# Side-chain preferences of an antibody against a response regulator receiver

The site on this response regulator receiver from Methanosarcinaceae posed a mixed chemical problem. Acidic side chains and exposed backbone lay beside nonpolar residues, so a binder had to cover hydrophobic surface while compensating polar groups for the water they lost.

Target sequence: MPEILIVEDNLLNLVIEADLLKSCGYDPKKAKNGFEALEVLSKVKVDLVLMDMELPKMHGLELLQRIKCNPETQGIRVVAVTGHCDPESEQEFLKAGCHAVLSKPINFDLFGAQVKEFLTATNSPG

Starting antibody Fv: VH: QVQLVQSGAEVKKPGASVKVSCKAFGYTSTNYVTHWVRQAPGQGLEWVGWIILSSGETRYAQKFQGRVTMTRDTSISTAYMELSRLRSDDTAVYYCARDNLFVPQRSASWGQGTMVTVSS VL: DIQMTQSPSSVSASVGDRVTIACQASQYISTVLNWYQQRPGKAPQLLIYAASKLRSGVPSRFSGSGSGTDFTLTINSLQPEDFATYYCQQSLFSPYTFGGGTKLEIK

Predicted starting complex, target first:
């Protein structure tokens, strides 16, 4: 079973995302901030990080850089979860090392399929 | 940017099946959902279901469950909707609409529609 | 299934008027609501997604608001090309149901 970490400071959103993943057969790890996220990553081999970018931008991008600069975690796929999905923001997150961008609000029907795609597919052949 | 072209109009008898195609032209990847929506003459819009282009995973509205099958061929950027055991109240224009799987509505586009007429 | 109730079913207005169309969901849908414009004989086109976000290329005279169950589409300074039928749609849970539509006629 893939190990998924959700990083989300809003407790309601965190519970919703976790419950949706549980309904799909996952058992996600949860972190409310970048410090908690790094603690989880130090103890658990994680396959995917769903990182909420609605926090102060420096915190999300700083966490991303710490993940990508650490040889033990640099291979982990990080998906930016954000309400700000304009093409320029999307390019910034991808250039910084995100595997993909996922828009908010979360679609309850699609979320499981979206996460499965992040765990298994490449972006090509599209 | 993406243009969706659907197959031509169909006339069918009750009990038959119809398969409508929806081909995408332009920038393409498999990170899309194709929705099917129908509109009976003089009526509103009715969602039929979706298919995820990359995985082939589907979701159908309950009223079509058991009669509709959605498939795709990623090598030619084409989605299909097949509706079986047709009846006269299936007469409608069937639209495909494509949307980004991860960032919905940014690249949403609609096909021109396919008229399906079911008559004895 | 989530029922989407649109009102009014039709409206007549003059060029330059402000028009407001309401849409109500039978249960909570957050902001996961779309607005479409359908001109006669044409496919629907997306105007607004996530209740209030304009699709690229849509004129700024269109705006959307609301969350939860009550939503509004507003057209400021109505133009002749705005003659169409407008539909709301929830896309939080399948089936992604549409409202019954509002036919906008320009005097």

All structures and binding outcomes were computed rather than measured. HC and LC mark the antibody's heavy and light chains, and numbering is sequential along each chain. Each variant was made from the best design so far, called the parent.

## 1. HC p.Phe102Leu

HC Phe102, in CDR-H3, lay against target Leu102, Gln114, Glu117 and Phe118, with its backbone hydrogen-bonded to target Ser103. The leucine variant showed reduced predicted binding. Leucine touched target Glu117, Phe118 and Pro125 but lost the backbone bonds, suggesting that the ring helped seat the loop against the target strand.

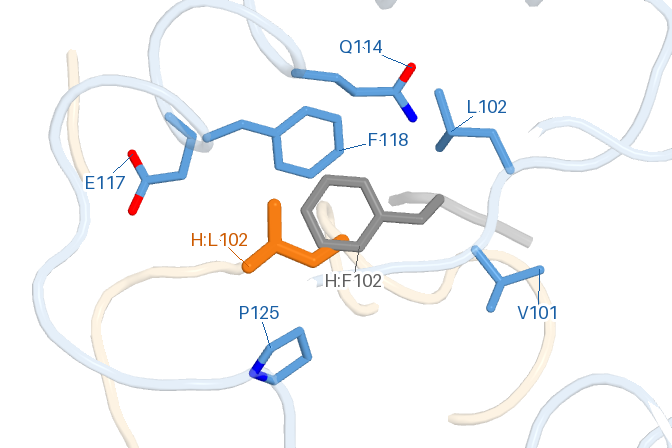
HC p.Phe102Leu, with the old side chain gray, the new one orange, and target residues including Leu102, Gln114, Glu117 and Phe118 blue. Here and below, any dashes link polar atoms that lie close in one sampled model; the text goes by what most predictions agree on, which may be fewer bonds.

## 2. HC p.Leu101Ile

HC Leu101, also in CDR-H3, met target Gln114 through packing and a backbone hydrogen bond. Against the isoleucine variant, the parent was predicted to remain the better binder. Both interactions survived, and LC Ala50 reached target Pro105, so the contacts did not explain the loss.

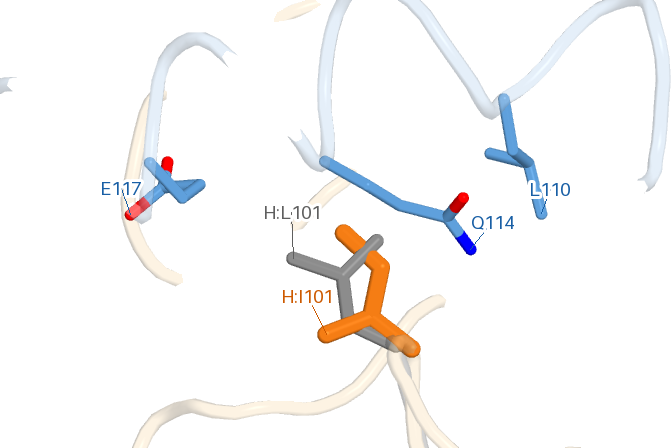
HC p.Leu101Ile beside target Leu110, Gln114 and Glu117.

## 3. HC p.Leu101Asn

The same leucine, resting on target Gln114, was swapped for polar asparagine. This variant showed poorer modelled binding. The backbone bond persisted without the packing, and HC Phe102 lost contact with target Glu117. Leucine's particular nonpolar shape probably suited this spot better.

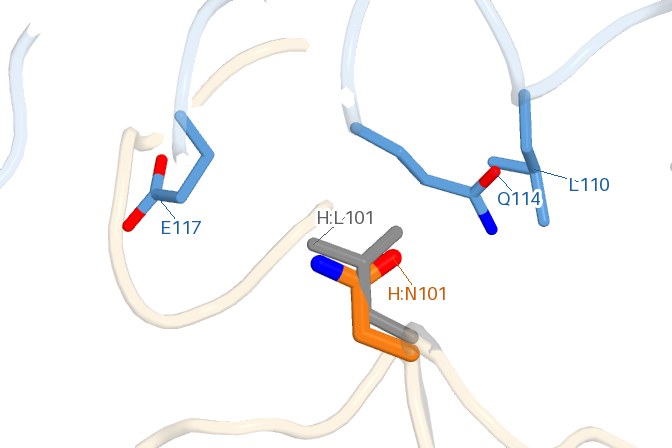
HC p.Leu101Asn beside target Leu110, Gln114 and Glu117.

## 4. HC p.Val103Phe

HC Val103, in CDR-H3, touched target Cys85. With phenylalanine there, predicted affinity decreased. The ring kept that contact and added target Glu90, Val101 and Ser103. One possible cost was crowding polar groups with a large ring that offered them no hydrogen bond.

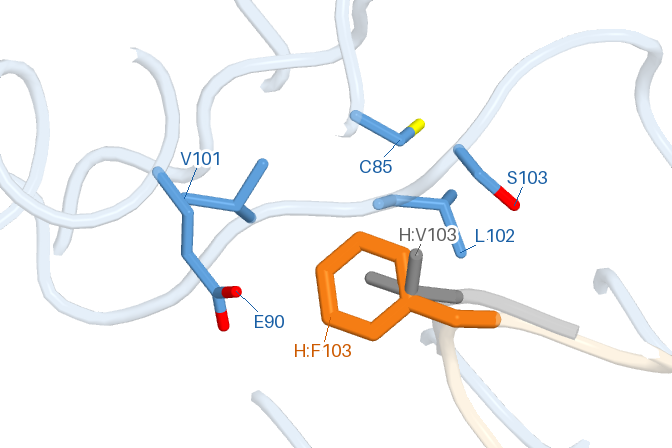
HC p.Val103Phe among target Cys85, Glu90, Val101 and Ser103.

## 5. LC p.Val32Asn

LC Val32, in CDR-L1, rested against target Pro105. The asparagine variant showed improved predicted binding and became the parent. Asparagine preserved the packing and hydrogen-bonded to the backbone of target Ile106, while LC Ala50 also met target Pro105. Satisfying an exposed backbone group probably supplied the advantage.

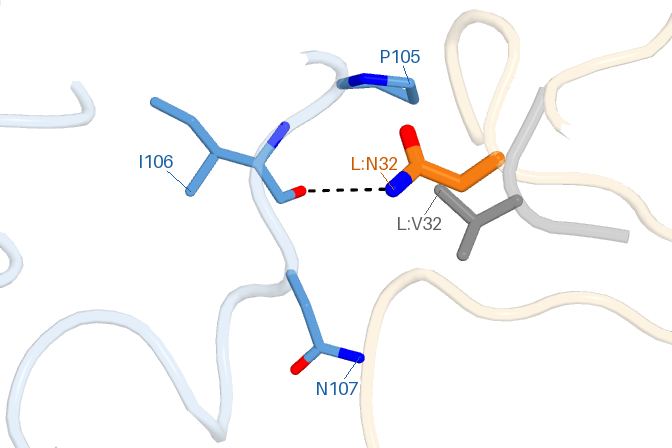
LC p.Val32Asn beside target Pro105, Ile106 and Asn107.

## 6. HC p.Leu101Arg / LC p.Leu92Ile

HC Leu101 engaged target Gln114, while LC Leu92, in CDR-L3, held target Phe108 through packing and a backbone hydrogen bond. The parent was predicted to bind far better than this double variant. LC Ile92 retained its contacts. HC Arg101 traded packing on target Gln114 for a salt bridge to target Glu117, which lost its bond to HC Ser54. That rearrangement was a plausible cause, although neither swap was tested alone.

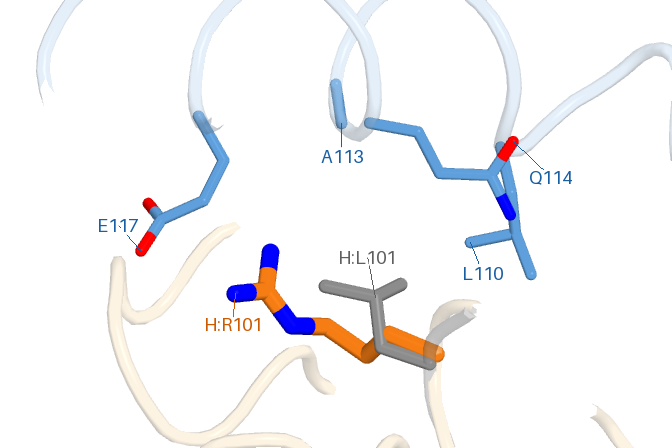
HC p.Leu101Arg near target Leu110, Ala113, Gln114 and Glu117.

## 7. HC p.Phe102Arg

Arginine replaced the ring lying between target Leu102 and the helix bearing target Phe118. The variant showed poorer computed binding. Arginine touched target Phe118 and hydrogen-bonded to target His99, but the remaining packing and the bonds to target Ser103 disappeared. A flexible, charged side chain apparently could not seat the loop as the ring had.

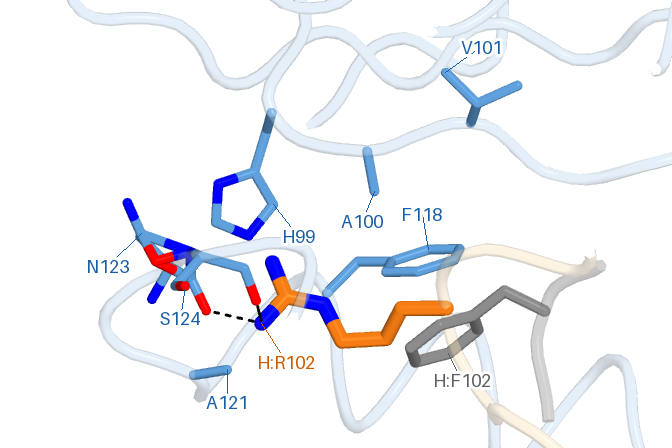
HC p.Phe102Arg near target His99, Val101 and Phe118.

## 8. HC p.Arg59Lys / LC p.Lys53Leu

HC Arg59, in CDR-H2, packed against target Asp109 and formed a salt bridge with it. LC Lys53, in CDR-L2, bonded to the backbone of target Gly83. Predicted affinity was roughly maintained, and the parent was kept. HC Lys59 preserved the salt bridge, LC Leu53 only grazed target Gly83, and HC Arg106 gained packing against target Pro87. The lost contacts were presumably minor or compensated.

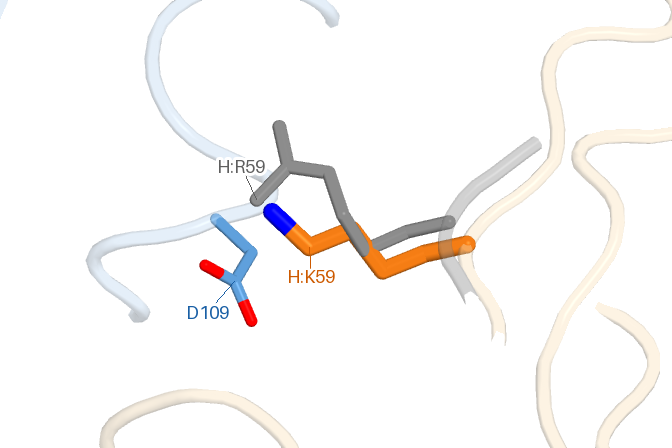
HC p.Arg59Lys beside target Asp109.

## 9. HC p.Glu57Lys / LC p.Tyr96Val

HC Glu57, in CDR-H2, scarcely reached target Ala113, whereas LC Tyr96, in CDR-L3, hydrogen-bonded to target Asn107 and Asp109. The variant showed greatly reduced predicted binding. HC Lys57 settled against target Ala113, but LC Val96 made no lasting contact. Target Asp109 also lost its bond to the LC Ser94 backbone, though it gained one from HC Trp50. Disruption of this polar network seemed the likeliest cause, but the swaps were not separated.

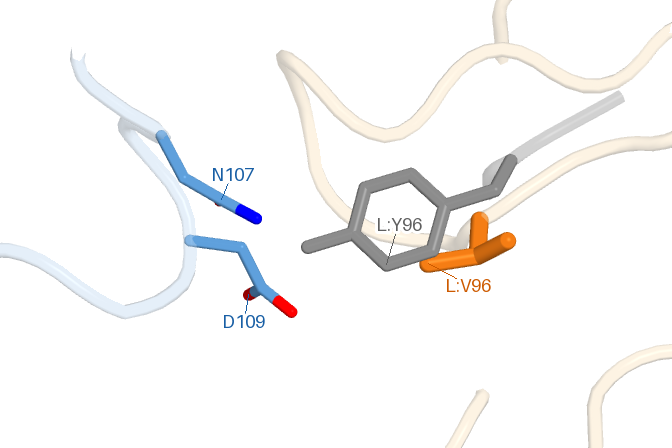
LC p.Tyr96Val with target Asn107 and Asp109.

## 10. HC p.Ser54His

HC Ser54, in CDR-H2, hydrogen-bonded to target Glu117. After the swap to histidine, the parent was expected to be much the better binder. The variant could not be placed reliably on the target, leaving its contacts unknown. The ring may have been too bulky for a space that suited a hydroxyl.

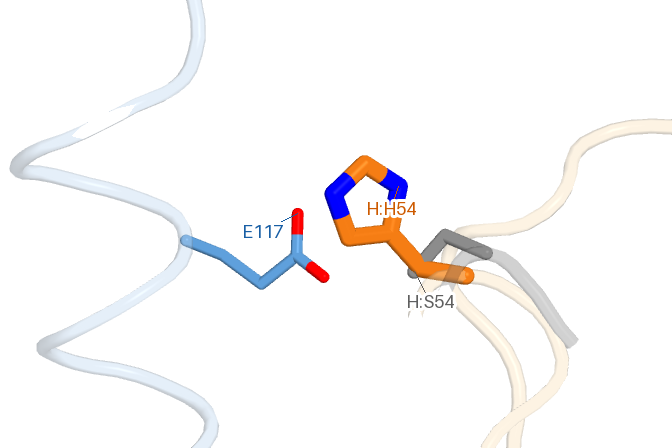
HC p.Ser54His overlaid on the parent's pose, beside target Glu117.

## 11. HC p.Arg106Leu / LC p.Tyr96Phe

HC Arg106, in CDR-H3, formed a salt bridge with target Glu90, and LC Tyr96 bonded to target Asn107 and Asp109. The variant showed far poorer predicted binding, and no dependable binding geometry emerged. Removing the charge, the hydroxyl or both could have deprived the target's acidic groups of partners.

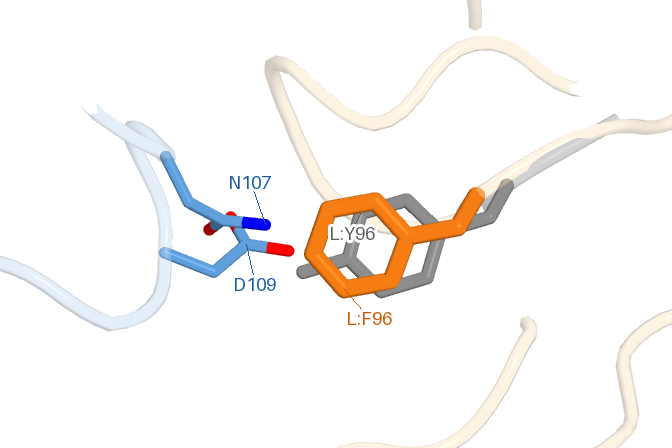
LC p.Tyr96Phe overlaid on the parent's pose, beside target Asn107 and Asp109.

## 12. HC p.Gln105Gly / HC p.Ser107Asp

Neither HC Gln105 nor HC Ser107, both in CDR-H3, touched the target consistently. The variant's predicted affinity increased, and both swaps were carried forward. The new residues also lacked stable contacts, but HC Val103 now met target Ser103 and HC Arg106 met target Pro87. An indirect effect on loop shape was plausible, with neither swap individually credited.

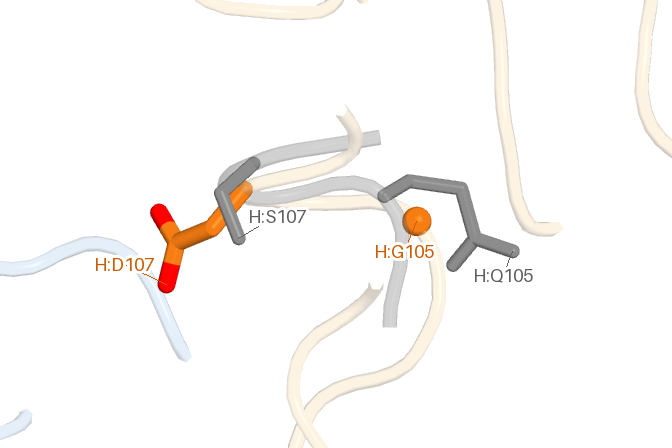
HC p.Gln105Gly / HC p.Ser107Asp, with no target residue near enough to be drawn.

## 13. HC p.Ser55Leu

HC Ser55, in CDR-H2, only brushed target Glu117. The leucine variant showed essentially unchanged predicted binding and was not retained. Leucine lay against target Ala113, Lys116 and Glu117, and HC Glu57 formed a salt bridge with target Lys116. The cost of stripping water from these charged residues may have offset the added contact.

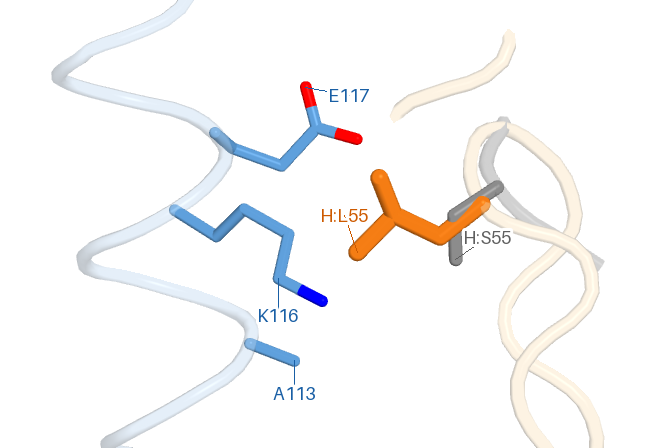
HC p.Ser55Leu beside target Ala113, Lys116 and Glu117.

## 14. HC p.Val103Ile

HC Val103 now rested on target Cys85 and Ser103. The isoleucine variant was predicted to outperform the parent and replaced it. Isoleucine had the same partners, while LC Phe93 gained contact with target Asp109. The extra carbon probably filled the space more snugly without the nonpolar bulk of phenylalanine.

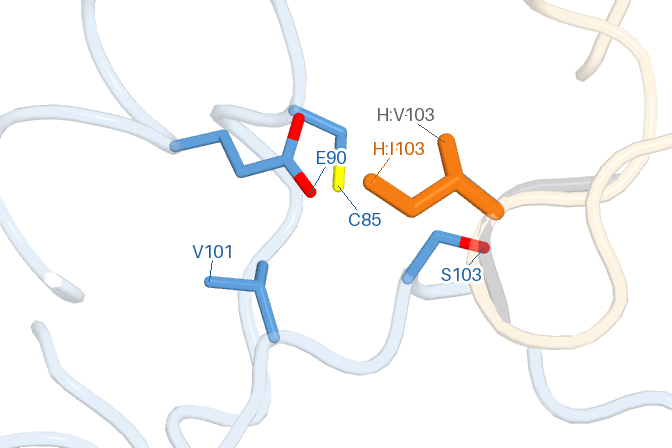
HC p.Val103Ile among target Cys85, Glu90, Val101 and Ser103.

## 15. HC p.Phe102Thr / HC p.Arg106Lys

HC Phe102 engaged target Ser103, Gln114, Glu117 and Phe118, while HC Arg106 contacted target Glu90, Pro87 and the Cys85 backbone. The variant showed poorer modelled binding. Threonine kept some packing and bonded to the backbones of target Val101 and Ser103, but lost target Glu117. Lysine retained the salt bridge but neither of arginine's other partners. Either smaller side chain could have accounted for the decline.

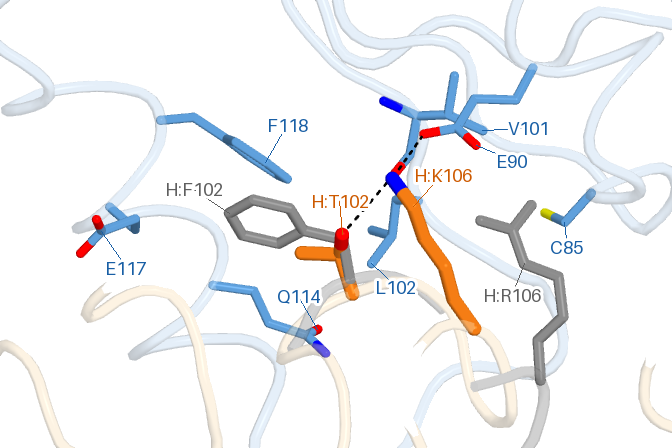
HC p.Phe102Thr / HC p.Arg106Lys with target Cys85, Glu90, Val101, Gln114 and Phe118.

## 16. HC p.Ile103His

HC Ile103 lay against target Cys85 and Ser103. With histidine, predicted affinity was approximately maintained, and isoleucine stayed. Histidine hydrogen-bonded to target Glu90, Ser103 and the Val101 backbone, but left target Cys85, and HC Phe102 lost a bond to target Ser103. Its polar ring, unlike phenylalanine's, apparently repaid the cost of entering this space.

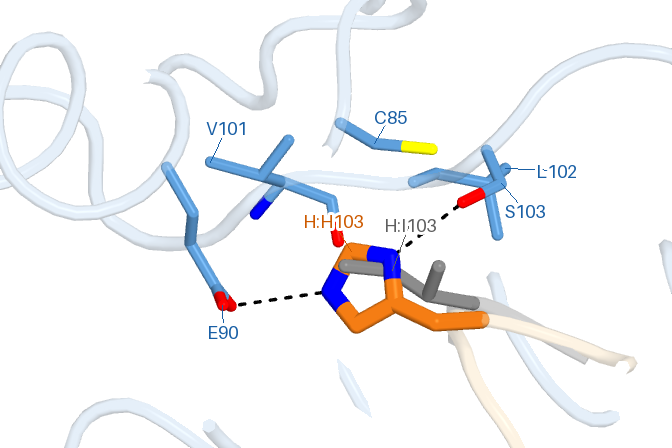
HC p.Ile103His among target Cys85, Glu90, Val101, Leu102 and Ser103.

## The final design and the preferences of the site

The best design came from variant 14 and carried HC p.Val103Ile / HC p.Gln105Gly / HC p.Ser107Asp / LC p.Val32Asn. It was predicted to bind far better than the starting antibody, and its interface was modelled with confidence.

Final sequence: VH: QVQLVQSGAEVKKPGASVKVSCKAFGYTSTNYVTHWVRQAPGQGLEWVGWIILSSGETRYAQKFQGRVTMTRDTSISTAYMELSRLRSDDTAVYYCARDNLFIPGRDASWGQGTMVTVSS VL: DIQMTQSPSSVSASVGDRVTIACQASQYISTNLNWYQQRPGKAPQLLIYAASKLRSGVPSRFSGSGSGTDFTLTINSLQPEDFATYYCQQSLFSPYTFGGGTKLEIK

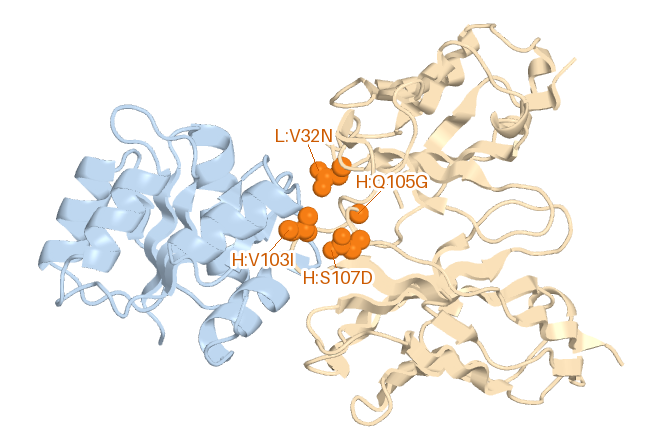
The final complex, with the target pale blue, the binder pale orange and the side chains that differ from the start as orange spheres.

The predictions favored a nonpolar CDR-H3 core, with leucine at HC 101 against target Gln114 and phenylalanine at HC 102 between the target's strand and helix. At HC 103, isoleucine or hydrogen-bonding histidine served best, and phenylalanine was disfavored. Glycine at HC 105 and aspartate at HC 107 helped as a pair.

Around this core, the predictions favored well-placed polar partners: asparagine at LC 32 for the target Ile106 backbone and a small serine at HC 54 for target Glu117. Paired swaps gave less direct support for arginine at HC 106 facing target Glu90, and for tyrosine at LC 96 and a positive charge at HC 59 around target Asp109. The changes to avoid were replacing HC Leu101 or HC Phe102, adding bulk at HC 54 and leaving the target's carboxylates without partners. Additional contacts alone did not ensure better predicted binding.